The starting design was an antibody Fv set against a helical, glutamate-rich face of phosphoribosyl-ATP pyrophosphatase. Every structure and every effect on binding described here came from computation, and none was measured.

Target: MKNFETLFAELSEKAATRPAGSRTVAELESGVHGIGKKVVEEAAEVWMAAEYESDEAAAEEISQLLYHLQVLMLAKGLTLEDVYKHL

Starting design: VH: QVQLVQSGAEVKKPGSSVKVSCKASGGITIGFGISWVRQAPGQGLEYLGWIDLDNGETKYNEKFKGRVTITADKSTSTAYMELSSLRSEDTAVYYCARLFYRRRYKRYFIGYWGQGTMVTVSS VL: DVVMTQSPLSLPVTLGQPASISCRSSQSLLDSNGNTFLYWFQQRPGQSPRRLIYKASKRFSGVPDRFSGSGSGTDFTLKISRVEAEDVGVYYCMQNLEHPFTFGQGTKLEIK

Computed backbone of the complex, before any changes:
């Protein structure tokens, strides 16, 4: 099962190899502005699911937000350590 | 957690208008909206329309053909439903309900309901 | 408009026994991705409607697991596995696939 660390390794690989048809590569190519819009959209989905639906729906949306945050990290050249040192 | 608080009961004469308010506690605009539904005494539920508080977009049930106007004040997180040219058959409890958008499904969903506002139209 | 038809309109049930309410839509409530857009609401006497089920089968937080929804396309069912006194009220289906949202006529559940 993936966790935050193994997901980041997977997305880092996709950023480096740029496989055809990758949604991660397409999102990276949209730049920080495009990625940032996805982050905001997904945060809203997390909120709606958590407040009005179910724990399962909220967990699904949280996983999608974590994904988009990692794409943003790649676009900015941030590492896991760069983020973790502020926790 | 989010509460919808509606204005008090109203008694109106035929031909007049009524404006019901619905205040959302925790006032937030992203993905946030208010829908309106009514229920005549002893009858079922009837959809009136909605407003999306993020962008101000409204949609109305065509059955009411311009008699219903839905507005909002984002600064107070309050939506309003105004029904004009009142008739006795407009006597009903008017509910607001939280409207929220799920981009994943490209659909609006209904959340919590307000307590209802009784509007009585009689001469 | 999508027409929603419930049956039965009146449902007397013995306490502790199961109950089943049907809802039929005049058109499919599926989108192109296979998601279904059907709600069930409960309205207890003198109260506002309360959300029970969305997307035909998903319970909202706080809804007891004795409530379950099923169905797809045009035919839907709400089941209560063991009716309790607090379940008395009127149950409505609603579609949220298309504007305007439309409701079934309601099913009044009573303890006999």
């Amino acid at each position: 099962m993936k966790n935050f660390e193994t997901l980041f390794a997977e997305l880092s690989e996709k950023a480096a190899t740029r496989p055809a048809g990758s949604r991660t590569v397409a999102e990276l190519e949209s730049g920080v502005h495009g990625i940032g819009k996805k982050v905001v959209e997904e945060a809203a989905e997390v909120w709606m699911a958590a407040e009005y639906e179910s724990d399962e729906a909220a967990a699904e949306e949280i996983s999608q937000l974590l994904y988009h945050l990692q794409v943003l990290m790649l676009a900015k050249g941030l590492t896991l350590e760069d983020v973790y040192k502020h926790l | 957690q989010v509460q919808l608080v509606q204005s008090g009961a109203e008694v109106k004469k035929p031909g007049s208008s009524v404006k019901v308010s619905c205040k959302a506690s925790g006032g937030i605009t992203i993905g946030f909206g208010i829908s309106w539904v009514r229920q005549a005494p002893g009858q079922g539920l009837e959809y009136l329309g909605w407003i999306d508080l993020d962008n101000g977009e409204t949609k109305y049930n065509e059955k009411f053909k311009g008699r219903v106007t839905i507005t909002a004040d984002k600064s107070t997180s309050t939506a309003y439903m105004e029904l004009s040219s009142l008739r006795s058959e407009d006597t009903a409890v008017y509910y607001c309900a939280r409207l929220f958008y799920r981009r994943r499904y490209k659909r609006y969903f209904i959340g919590y309901w307000g307590q209802g506002t009784m509007v009585t139209v009689s001469s | 408009d999508v027409v929603m038809t419930q049956s039965p309109l009146s449902l007397p049930v013995t306490l502790g026994q199961p109950a089943s309410i049907s809802c039929r839509s005049s058109q499919s409530l599926l989108d192109s991705n296979g998601n279904t857009f059907l709600y069930w609401f409960q309205q207890r006497p003198g109260q506002s409607p309360r959300r029970l089920i969305y997307k035909a089968s998903k319970r909202f937080s706080g809804v007891p697991d004795r409530f379950s929804g099923s169905g797809s396309g045009t035919d839907f069912t709400l089941k209560i596995s063991r009716v309790e006194a607090e379940d008395v009220g009127v149950y409505y289906c609603m579609q949220n696939l298309e504007h305007p949202f439309t409701f079934g006529q309601g099913t009044k559940l009573e303890i006999k």

Binder residues carry H: for the heavy chain or L: for the light chain, and target residues have no prefix. Numbering is sequential along each chain and follows no antibody scheme.

CDR-H3 presented three consecutive arginines. H:R102 formed salt bridges with E45, E53 and E61, H:R103 with E41, and H:R104 with E42 and E61. Nearby, H:F100 lay against M48, Y52 and E53, while H:R98 and H:Y112 also touched Y52. The light chain met the stretch from Y52 to S54 through L:R51, L:Y54, L:F60 and L:S61. Each step edited the incumbent, the best design up to that point.

## Step 1: L:R59K and L:F60G

Together, L:R59K and L:F60G in CDR-L2 were predicted to be harmful. The arginine had only grazed E53 and S54, whereas the phenylalanine had rested on Y52 and E53. The variant could not be placed reliably. Loss of packing with glycine was a plausible cause, although the edits were not separated.

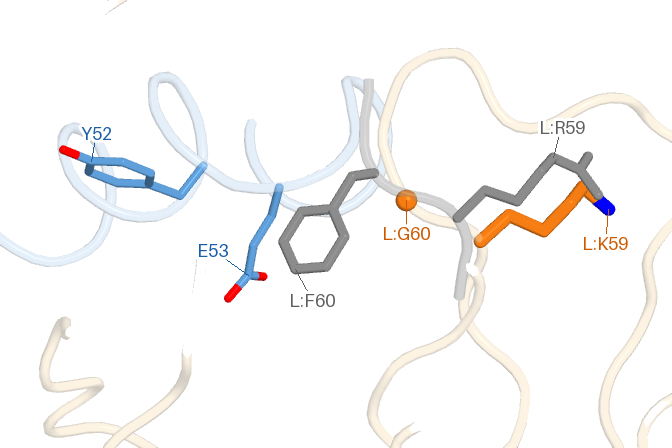
L:F60G and L:R59K beside Y52 and E53, with old side chains gray, new ones orange and target residues blue. These views use one predicted model apiece and draw its polar contacts as dashes; a bond that most other predictions lack is treated as absent in the text.

## Step 2: H:I30L and H:R102N

With H:I30L and H:R102N, predicted binding was weaker. H:I30 in CDR-H1 had just brushed W47 and M48, while H:R102 had bridged three glutamates. No dependable pose emerged. A short, neutral asparagine could not replace those salt bridges, which may have contributed.

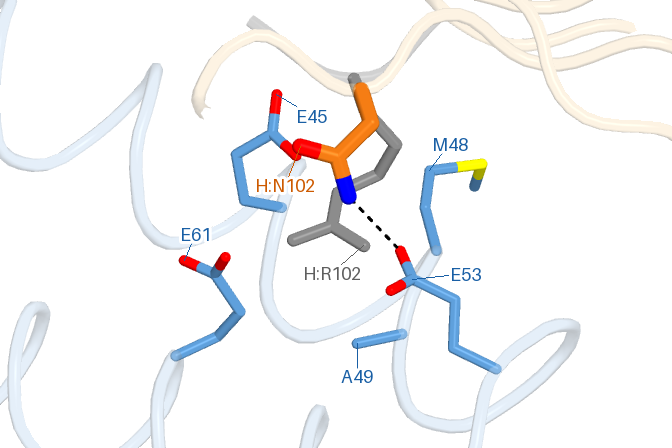
H:R102N among E45, E53 and E61.

## Step 3: H:G31L

H:G31L in CDR-H1 was predicted to be damaging. The glycine had made glancing contact with M48, and the variant's placement was uncertain. Leucine may have been too bulky, or unsuited to a backbone shape that glycine allowed.

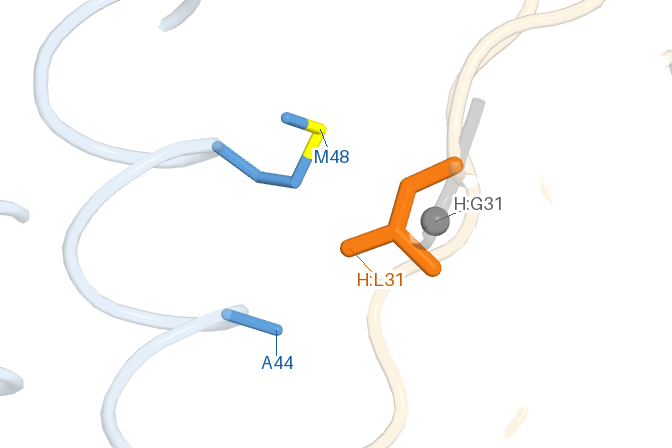
H:G31L near A44 and M48.

## Step 4: H:R102E

The charge reversal H:R102E weakened predicted binding. It put a carboxylate where arginine had paired with E45, E53 and E61. Repulsion was a likely explanation, though there was no trustworthy pose to show it.

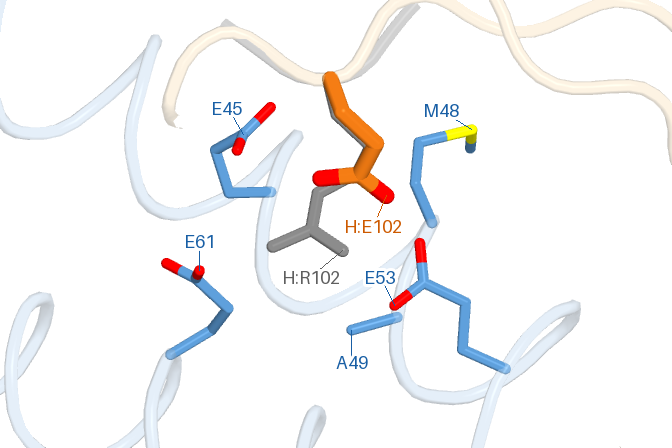
H:R102E laid onto the earlier design's pose, beside E45, E53 and E61.

## Step 5: H:R102Y and H:Y112N

The CDR-H3 pair H:R102Y and H:Y112N was predicted to be harmful. It removed both the arginine's charge and a tyrosine that had touched Y52 and hydrogen-bonded to the E51 backbone. The new contacts could not be established, and either loss might have mattered.

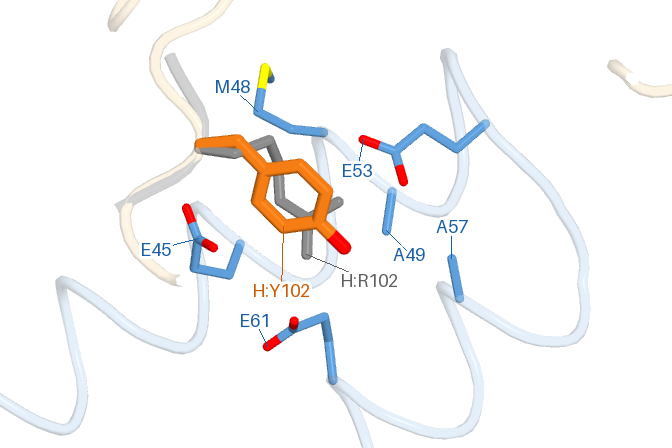
H:R102Y overlaid on the earlier design's pose, with E45, E53 and E61.

## Step 6: H:R103Y

After H:R103Y, predicted binding was weaker, so the starting design remained the incumbent. The arginine had formed a salt bridge with E41 and, through its backbone, a hydrogen bond to E45. Tyrosine could not keep the salt bridge, but without a reliable pose the cause stayed open.

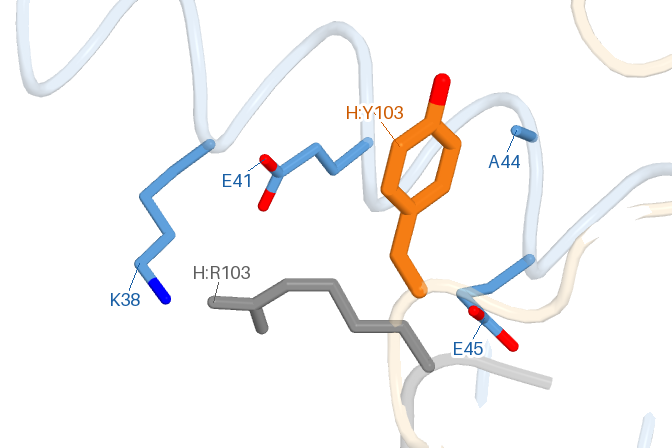
H:R103Y near K38, E41, A44 and E45.

## Step 7: L:F60L

L:F60L was predicted to be helpful and was carried forward. Leucine kept the contact with E53 but gave up the one with Y52, and L:Y54 lost its hydrogen bond to S54. These losses did not explain the gain, but the result suggested that this position needed no aromatic ring.

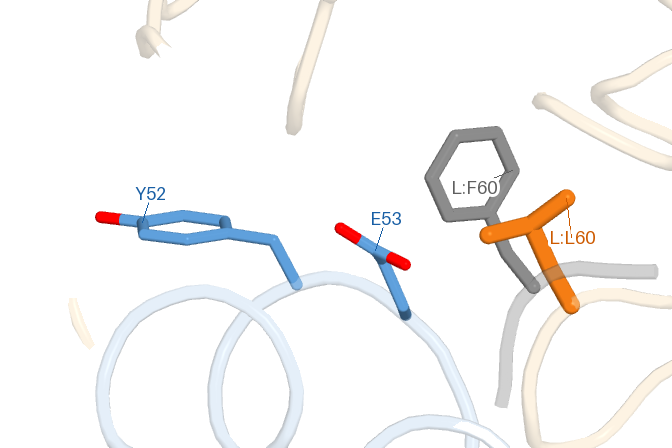
L:F60L beside Y52 and E53.

## Step 8: H:F100Y

H:F100Y made predicted binding much stronger and joined the incumbent. The ring still lay against M48, Y52 and E53, and the residue now also hydrogen-bonded to E53. Tyrosine differs from phenylalanine by one hydroxyl, so the gain probably came from adding a polar partner for the glutamate while preserving the packing.

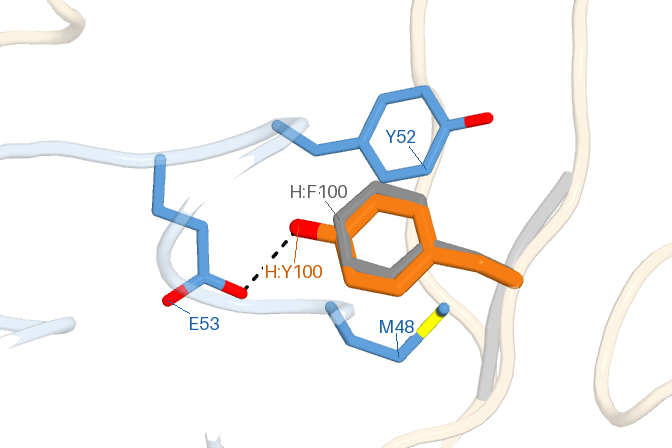
H:F100Y with M48, Y52 and E53.

## Step 9: H:I30R and H:R103F

H:I30R with H:R103F was predicted to be advantageous, and both edits were kept. H:R30 grazed V40, where the incumbent's isoleucine had no consistent contact. H:F103 gave up the E41 salt bridge but lay against both E41 and E45, retaining the backbone hydrogen bond to E45. Elsewhere, L:S61 lost a hydrogen bond to the E53 backbone.

Glutamate has a short hydrocarbon stem on which a ring can rest, and such packing may have offset the lost charge. Yet the similar tyrosine had fared worse in step 6, in a different background, and neither edit here could be credited alone.

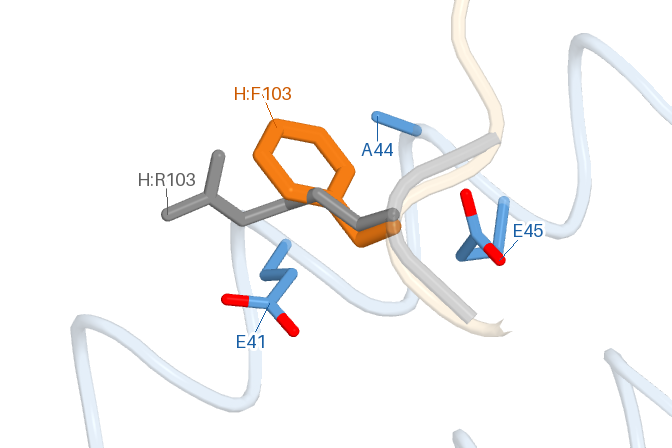
H:R103F beside E41, A44 and E45.

## Step 10: L:Y54R

The framework edit L:Y54R was predicted to be damaging. Both side chains touched E53, and arginine replaced the tyrosine's hydrogen bond with a salt bridge. The contacts did not account for the decline, a reminder that an extra charge pair need not improve an interface.

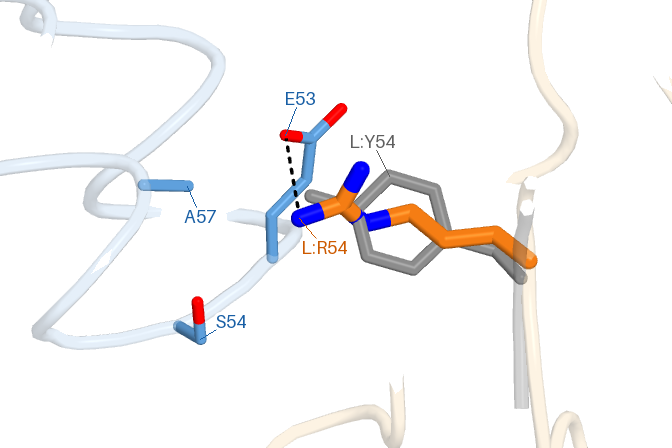
L:Y54R near E53, S54 and A57.

## Step 11: H:R102Y

On its own, H:R102Y left predicted binding much weaker. The incumbent's arginine had still bridged E45, E53 and E61, and the variant found no convincing pose. A neutral ring apparently could not stand in for a cation within this acidic cluster.

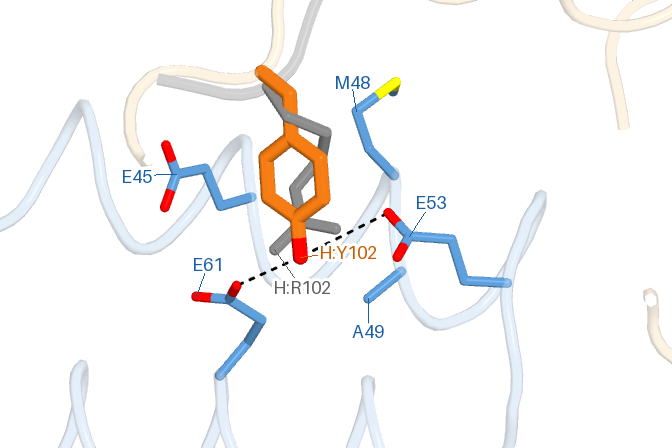
H:R102Y among E45, E53 and E61.

## Step 12: H:R30Y and H:F32N

H:R30Y and H:F32N, both in CDR-H1, were predicted to be tolerated, with about the same result as the incumbent, which stayed. H:Y30 settled against V40 and A44, where arginine had only skimmed V40. H:N32 lost the phenylalanine's packing with M48 and Y52. A gain and a loss may have cancelled, or both may have mattered little.

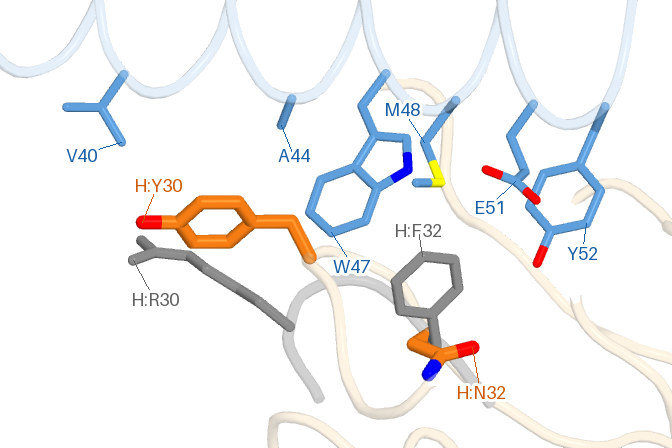
H:R30Y and H:F32N with V40, A44, M48 and Y52.

## Step 13: H:R102Y and L:S61N

Combining H:R102Y with L:S61N was predicted to be very harmful. In the incumbent, H:R102 had held its glutamates and L:S61 in CDR-L2 had still shared a main-chain hydrogen bond with E53. The variant's pose was unresolved. The result resembled that of H:R102Y alone, so it said little about asparagine beyond showing no rescue.

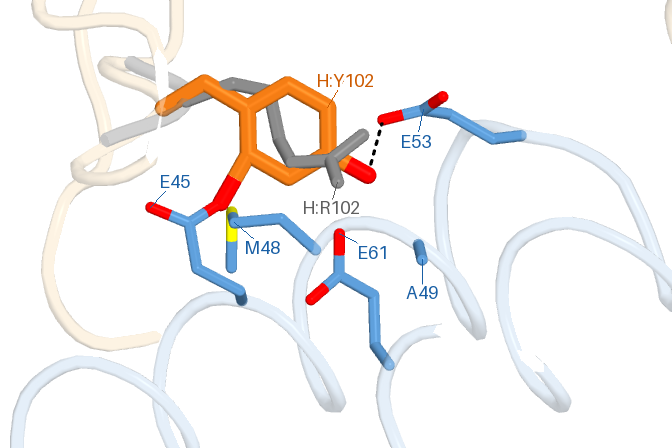
H:R102Y with E45, M48, A49, E53 and E61.

## Step 14: L:S61H

L:S61H was predicted to be harmless, but it brought no clear gain and was not kept. Histidine made the same backbone-to-backbone hydrogen bond with E53 as serine. That bond used no side-chain atoms, which probably explained the indifference.

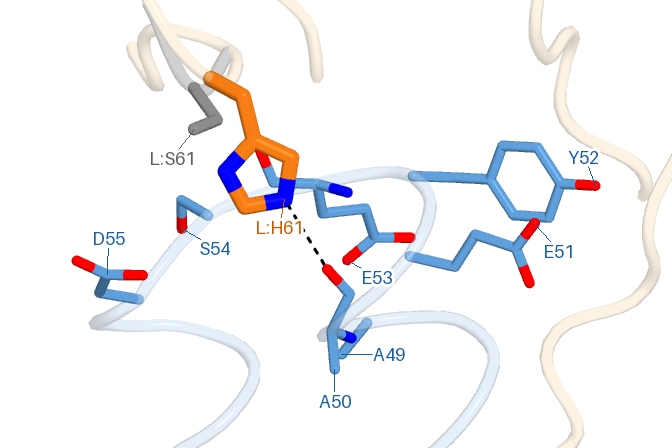
L:S61H beside Y52, E53 and S54.

## Step 15: H:R102K and L:Y54F

With H:R102K and L:Y54F, predicted binding was far weaker. Lysine kept salt bridges to E45 and E53 but not E61, and L:F54 touched E53 without the former hydrogen bond. H:R104 also stopped packing against E61, while H:F103 gained contact with A44. Lysine's single amine may have spanned the cluster less well than arginine's broad guanidinium group, though the missing hydroxyl could also have contributed.

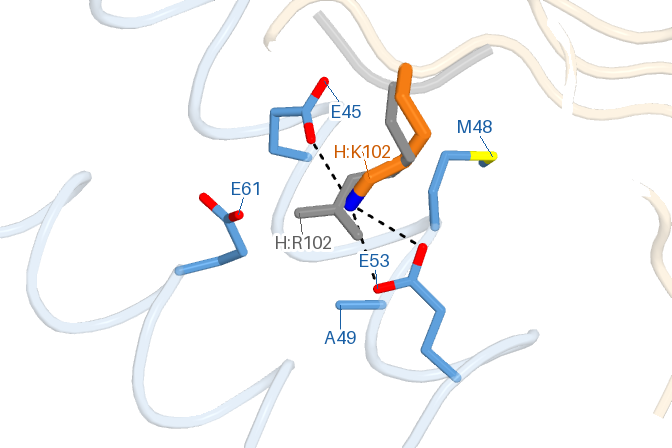
H:R102K among E45, E53 and E61.

## Step 16: H:Y100M and L:L60Y

H:Y100M together with L:L60Y was predicted to be severely damaging. Both old residues had touched E53, and the variant could not be positioned with confidence. Methionine lacked the ring that had covered M48 and Y52, as well as the hydroxyl, while L:Y60 restored aromatic bulk where leucine had been preferred. Either could have been responsible.

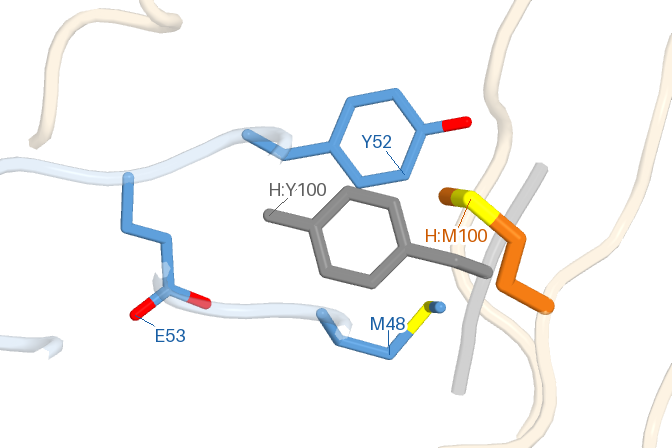
H:Y100M with M48, Y52 and E53.

## Step 17: H:R102H

H:R102H made predicted binding much weaker. Histidine touched E45 and hydrogen-bonded to it, but formed none of the arginine's salt bridges, and H:R104 lost its packing against E61. Being shorter and mostly neutral, histidine probably could neither reach across the cluster nor balance its charge.

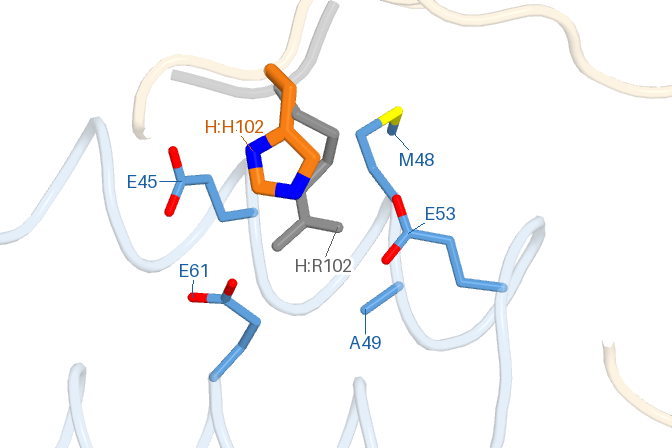
H:R102H near E45, E53 and E61.

## The resulting design

The best design carried L:F60L, H:F100Y, H:I30R and H:R103F. Its predicted binding was much stronger than that of the starting design, and its interface was modelled with confidence.

Final design: VH: QVQLVQSGAEVKKPGSSVKVSCKASGGITRGFGISWVRQAPGQGLEYLGWIDLDNGETKYNEKFKGRVTITADKSTSTAYMELSSLRSEDTAVYYCARLYYRFRYKRYFIGYWGQGTMVTVSS VL: DVVMTQSPLSLPVTLGQPASISCRSSQSLLDSNGNTFLYWFQQRPGQSPRRLIYKASKRLSGVPDRFSGSGSGTDFTLKISRVEAEDVGVYYCMQNLEHPFTFGQGTKLEIK

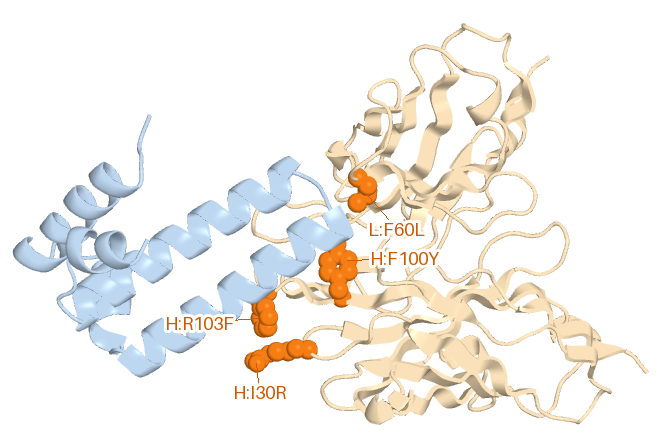
The whole final complex, with the target pale blue, the binder pale orange and side chains that differ from the start as orange spheres.

## What the target wanted

The predictions most consistently favored H:R102, facing E45, E53 and E61, with the unedited H:R104 bridging E42 and E61 beside it. They also strongly favored H:Y100, which combined packing on M48 and Y52 with a hydrogen bond to E53. H:F32, H:R98, H:Y112 and L:R51 completed the contacts around Y52, although their individual contributions were not isolated.

Near E53, the predictions preferred L:L60 to phenylalanine and L:Y54 to arginine, while the backbone contact of L:S61 also accommodated histidine. H:F103, lying against E41 and E45, was favored in combination with H:R30.

The predictions argued against replacing H:R102, putting leucine in place of H:G31, and making the paired edits that removed H:Y100, H:Y112 or the side chain of L:F60. They also gave no support to adding arginine wherever a glutamate was near. They favored positive charge where one side chain could span several carboxylates, and close packing with hydrogen bonds around M48, Y52 and E53.